# Shaping a minibinder for a Listeria CPCC domain

The starting design is a 92-residue minibinder that lays four strands against its target, the cysteine-rich CPCC domain-containing protein of Listeria booriae. Every structure and outcome here reflects a computational view of the interface, and none comes from an experiment.

Target: MNHEEEVLLECFCCHYLTIKERGNYEICAVCGWEDDGSNNKEIYSNANHMTLLEGQANFQKKHHSIKTIDLEISLKIREKYFLAE

Starting design: MLEEKIKKALEIIKETLKGYKDLVIVEILVNEEEDFVIFKVRLIAFDEKEEEYLILVFIVIFYEGKVYVSGEFIDNRDKEEWLEKAKEILNN

Modelled complex:
């Protein structure tokens, strides 16, 4: 259902639909990943100072791509967005 | 109003980093939405213990009147380009 609307695009780090324009270095509201347009897990992202794979792992453990974020605020922000399939 | 939140965010970061020296704000990125504002702040600071400059990234979130801060411990893996920028700022 939400995939048919072209309002928001998937953040490749956390997979929530948070990105307005692909590859424009927007900060994902959910995980903080700066969207450089790459969905290649092994490519080092200069904007994020890590590979996409590292950011994804951080999100699973730290609730954010870079730094540990309070789970309460992370969950509140996630409620405003839809998770991609 | 955004300027007031930026000032508050920077005050919090500087207090958090009071044990570090030569603090330089390199970049401030903003995601402003109706219900929240997120700042991603890149800084350079001197770590006296390791005797080196570090790249620091702070996340500050303003949500419904509350402020959330994270990012005391910093990724120094992408070093030379950012460190050169910081040294230029510190020397001016």
């Amino acid at each position: 259902m939400n995939h048919e609307e072209e309002v928001l695009l998937e953040c490749f780090c956390c997979h929530y639909l948070t990105i307005k324009e692909r590859g424009n270095y927007e900060i994902c509201a959910v995980c903080g990943w700066e969207d450089d347009g790459s969905n290649n897990k092994e490519i080092y992202s200069n904007a994020n100072h890590m590979t996409l794979l590292e950011g994804q792992a951080n999100f699973q453990k730290k609730h954010h791509s870079i730094k540990t974020i309070d789970l309460e605020i992370s969950l509140k922000i996630r409620e405003k967005y839809f998770l991609a399939e | 109003m955004l300027e007031e939140k930026i000032k508050k965010a920077l005050e919090i970061i500087k207090e958090t980093l009071k044990g570090y020296k030569d603090l330089v704000i390199v970049e401030i990125l903003v995601n402003e939405e109706e219900d929240f504002v997120i700042f991603k702040v890149r800084l350079i600071a001197f770590d006296e213990k390791e005797e080196e400059y570090l790249i620091l990234v702070f996340i500050v979130i303003f949500y419904e009147g509350k402020v959330y801060v994270s990012g005391e411990f910093i990724d120094n893996r992408d070093k030379e380009e950012w460190l050169e920028k910081a040294k230029e700022i510190l020397n001016n």

Binder F36, I61, Y63 and Y68 cover a target helix carrying I73, I77 and K80. Binder K40 and R42 form salt bridges with target E34, while binder D78 and W82 meet the target loop around H49. Each step makes substitutions in the running best binder, initially this design.

## The strands and their neighboring loops

Step 1. Binder I38 rests on target A29, and binder I59 on target H64 and I69. What do I38L and I59K do together?

Result: The design ranks far lower, with no reliable placement on the target. A charge beside nonpolar target I69 may be costly, though leucine's different shape could also matter.

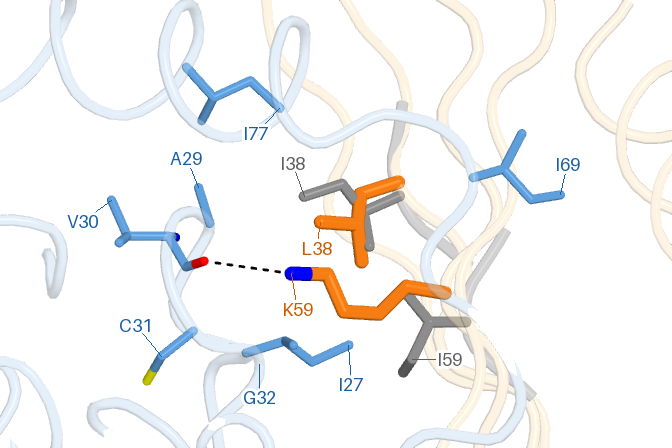
I38L and I59K, old side chains gray and new ones orange, with target A29, I69 and I77 in blue. In every panel, a dashed line is a polar contact in that particular model; the description keeps to bonds found in a majority of the models.

Step 2. Binder F36 nestles against target A29, K80 and Y81. How does the larger ring of F36W fare?

Result: It is predicted to impair binding, and the binder's position becomes uncertain. Tryptophan may be too bulky for this niche.

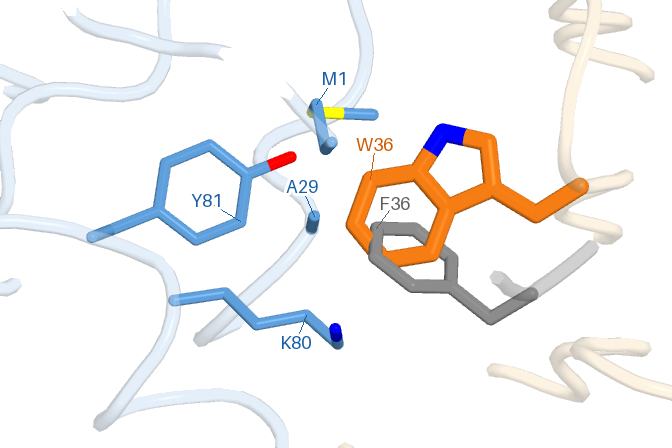
F36W beside target A29, K80 and Y81.

Step 3. Binder K40 pairs with target E34 and contacts target G32 and I66, while binder Y68 leans on target I73. What follows from K40M with Y68R?

Result: The modelled interface deteriorates sharply, leaving no dependable arrangement. Methionine cannot form the salt bridge, and arginine brings charge to a nonpolar contact, so either could be responsible.

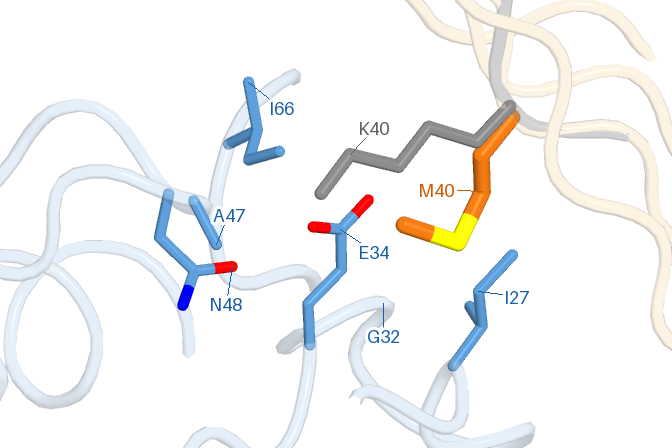
K40M overlaid on the earlier pose, near target G32, E34 and I66.

Step 4. Binder S70 hydrogen-bonds to the backbone of target T68 and touches target I69. What does S70E change?

Result: The variant ranks higher and becomes the running best. Binder E70 gives up the hydrogen bond but lies against target I69 and L71. Binder K40, Y63 and E72 gain contacts with target I27, I77 and I66, respectively, so the benefit may come from broader packing.

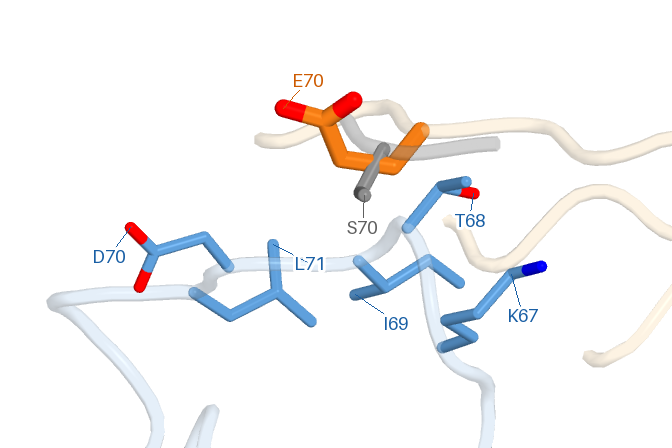
S70E beside target T68, I69 and L71.

Step 5. Binder K40 now contacts target I27, E34 and N48, and binder D78 hydrogen-bonds to target Y44 and H49. What about K40A with D78T?

Result: A much weaker binder is expected, with no settled position. Both replacements probably fall short of the old polar partners.

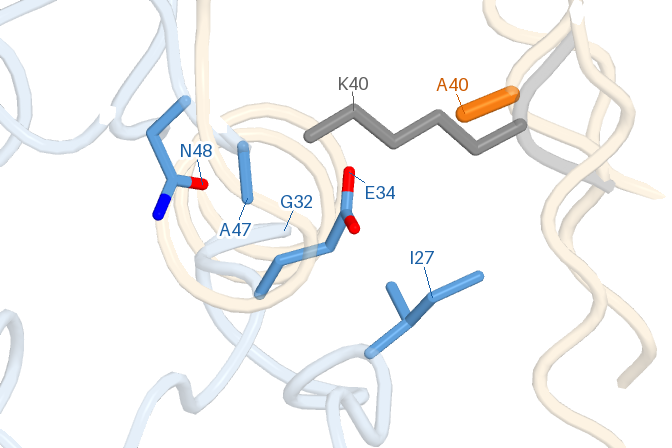
K40A overlaid on the earlier pose, near target I27, E34 and N48.

Step 6. Binder E33 and K40 form salt bridges with target K20 and E34, respectively. How do E33D and K40R, which preserve both charges, fare?

Result: The pair ranks far lower and cannot be placed with confidence. Salt bridges depend on reach and angle as well as charge, which may explain the loss.

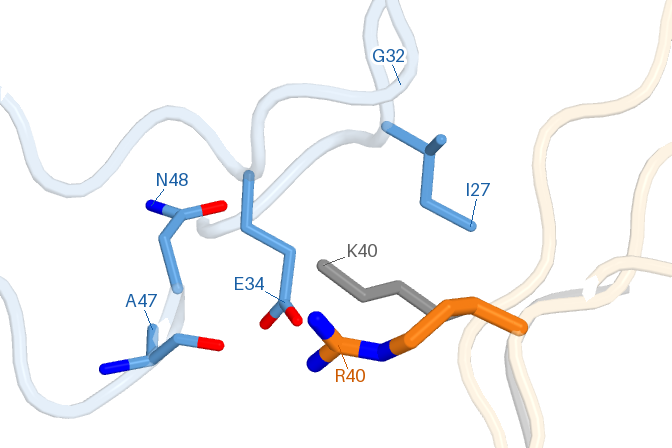
K40R overlaid on the earlier pose, near target E34 and N48.

Step 7. Binder Y68 lies against target I73. What happens with the smaller, nonpolar Y68V?

Result: This is predicted to impair binding severely, and the docking becomes unclear. Valine probably cannot reach the helix surface that the ring covers.

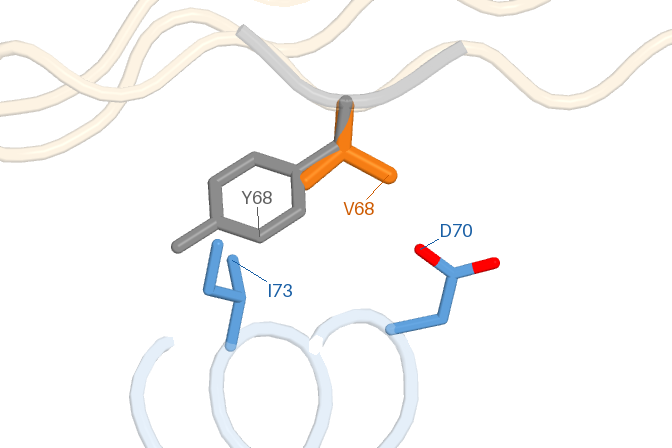
Y68V beside target D70 and I73.

Step 8. Binder Y68 covers target I73, while binder E72 touches target I66 and hydrogen-bonds to target T68. What do Y68M and E72N bring?

Result: The modelled interface deteriorates greatly, and no clear binding mode emerges. Losing the ring, shortening the partner of target T68, or both could account for it.

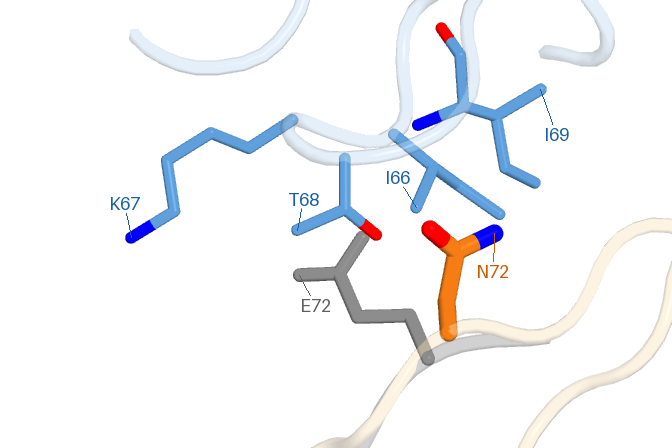
E72N overlaid on the earlier pose, near target I66 and T68.

Step 9. Binder K40 touches target I27, pairs with target E34 and hydrogen-bonds to target N48. What does K40H do alone?

Result: It ranks far lower, without a trustworthy pose. Histidine is shorter and mostly neutral, and in these surroundings it apparently cannot replace lysine.

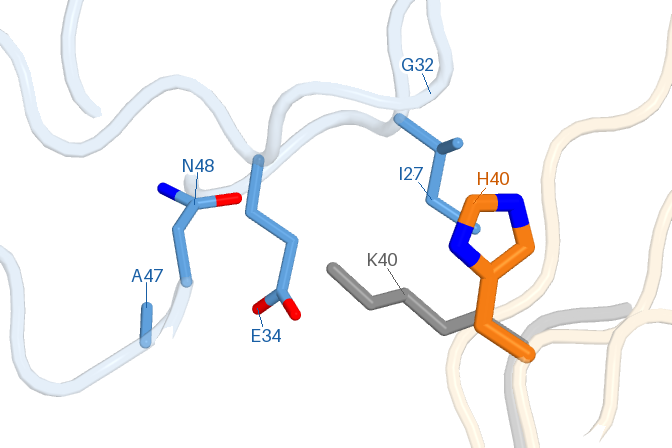
K40H overlaid on the earlier pose, near target I27, E34 and N48.

## The flanking contacts

Step 10. Binder W82 presses against target H49 and hydrogen-bonds to it. How does W82Y compare?

Result: The design is expected to be a much weaker binder. Tyrosine keeps both interactions, but the binder shifts, and its I59 and I61 lose target I69 and I73, respectively. The larger ring may help seat the whole sheet.

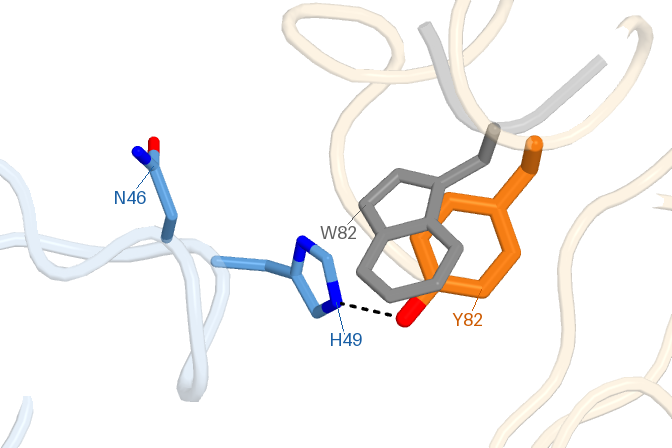
W82Y beside target N46 and H49.

Step 11. With binder K40 bridging to target E34 and binder W82 on target H49, what comes of K40P plus W82Y?

Result: Binding is predicted to suffer greatly, and the placement is unresolved. W82Y already ranks poorly alone, and proline probably adds to the damage by removing a charge and disrupting the strand.

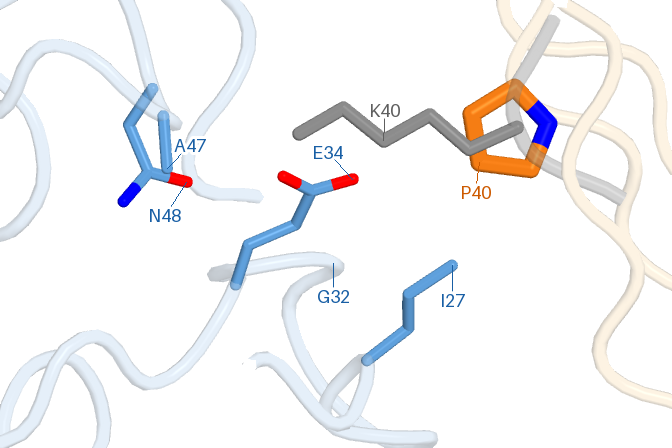
K40P beside target I27, G32 and E34.

Step 12. Binder E33 pairs with target K20, and binder D35 with target K80. What is the effect of E33K and D35V?

Result: The variant ranks far lower and finds no convincing fit. Neither salt bridge can survive, and the new lysine may repel target K20.

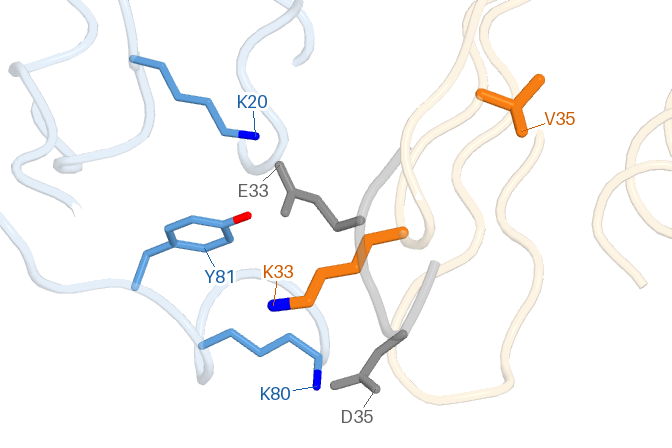
E33K and D35V overlaid on the earlier pose, near target K20 and K80.

Step 13. Binder R77 lies on target Y44 and forms a salt bridge with target E54. Where does R77H lead?

Result: The modelled interface deteriorates badly, leaving the pose in doubt. Histidine likely lacks the length and charge to engage target E54.

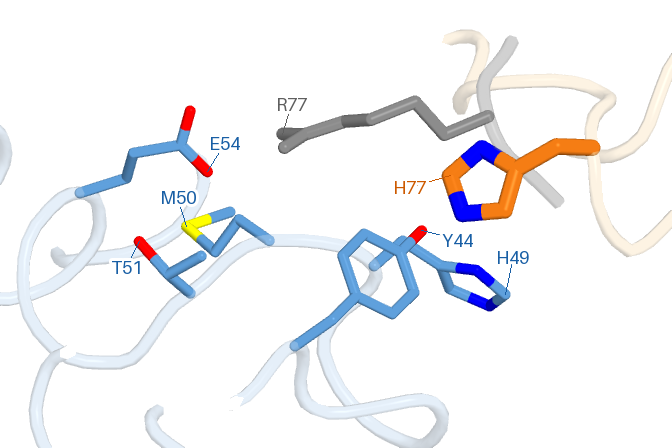
R77H beside target Y44 and E54.

## The sheet around target E34

Step 14. Binder R42 pairs with target E34 and hydrogen-bonds to target A47 and H49, while binder E70 touches target I69 and L71. What happens with R42H and the reversal E70S?

Result: The modelled interface improves, and both substitutions enter the running best. Binder H42 hydrogen-bonds to target E34 and H49, and binder S70 regains the backbone of target T68. This design differs from the start only by R42H and outranks it, so histidine helps in that setting, perhaps as a compact link between two polar partners.

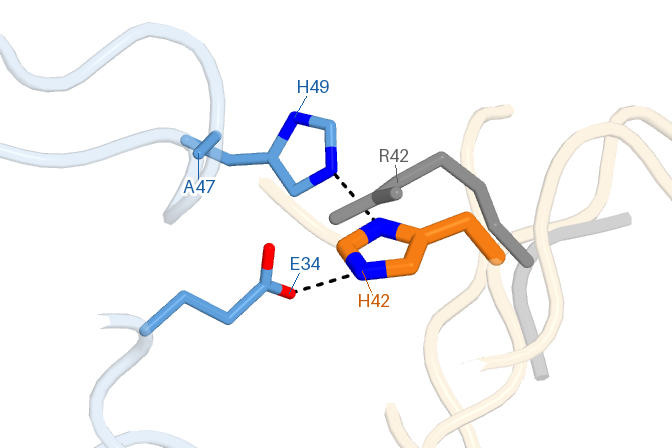
R42H beside target E34, A47 and H49.

Step 15. Binder K40 contacts target I27, G32, E34 and N48, and binder Y68 rests on target D70 and I73. How do K40F and Y68K fare?

Result: A far weaker binder is expected, and its location is uncertain. Phenylalanine offers target E34 no hydrogen bond, and lysine offers target I73 no ring; either loss may matter.

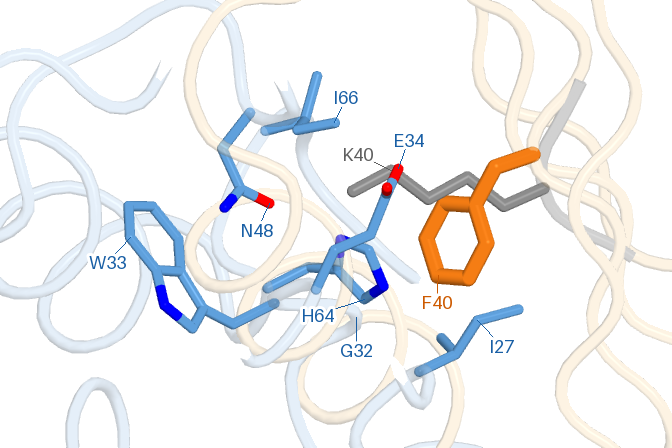
K40F overlaid on the earlier pose, near target I27, G32 and E34.

Step 16. Binder K40 still has those contacts, and the backbone of binder G71 hydrogen-bonds to target K67. What do K40H and G71S produce?

Result: Together they are predicted to improve binding, and both are carried forward. Binder H40 sits against target I27 and G32 and hydrogen-bonds to target E34, while binder S71 only grazes target K67. Binder I38 gains target I27, and binder E27 no longer crowds the like-charged target E34, although binder I61 loses target I77. Since K40H ranks far lower in step 9, its value seems to depend on binder H42, S70 or S71, whose roles are not separated.

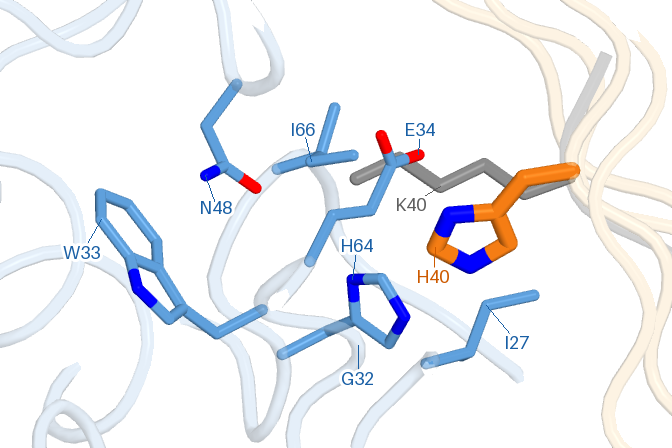
K40H beside target I27, G32 and E34.

Step 17. Binder H42 touches target E34 and hydrogen-bonds to both it and target H49. What does H42W do?

Result: The design ranks lower, so histidine stays. Tryptophan keeps the bond to target E34 but merely rests against target H49, and binder E81 loses its hydrogen bond to target N46. With a single ring nitrogen, tryptophan probably cannot link both partners as histidine and arginine do.

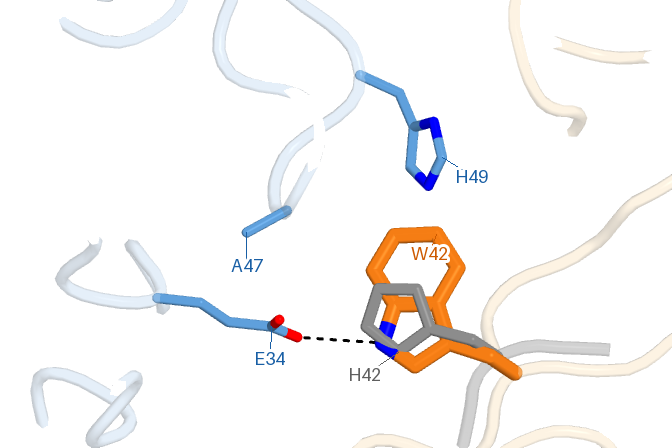
H42W beside target E34, A47 and H49.

## The whole interface

The overall best is the design from step 16, carrying K40H, R42H and G71S. It ranks far above the start, and its interface is predicted with confidence.

Final design: MLEEKIKKALEIIKETLKGYKDLVIVEILVNEEEDFVIFHVHLIAFDEKEEEYLILVFIVIFYEGKVYVSSEFIDNRDKEEWLEKAKEILNN

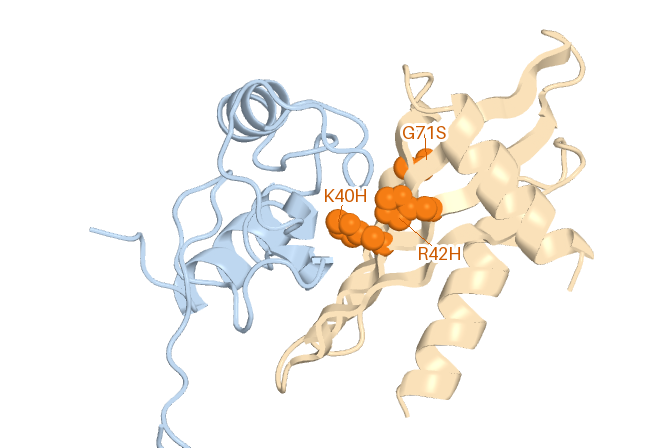
The final complex, target pale blue and binder pale orange, with the side chains of K40H, R42H and G71S as orange spheres.

At the polar center, the predictions favor side chains at binder positions 40 and 42 that can hydrogen-bond to target E34, with position 42 also bonding to target H49. Paired histidines rank best, in the company of binder S70 and S71.

Around that center, they favor nonpolar cover: binder L29 and I38 on target I27, binder I59 on target I69, and binder F36, I61, Y63 and Y68 along the target helix. On the flanks, they favor binder W82 against target H49, the long binder R77 against target Y44, and acidic binder E33 and D35 opposite target K20 and K80, though those acids are only tested in paired substitutions.

The changes to avoid, by these predictions, are a bulkier ring at binder position 36 or 42, a smaller one at 82, loss of the ring at 68, and a nonpolar residue at 40. Even a conservative substitution needs to be judged alongside its neighbors.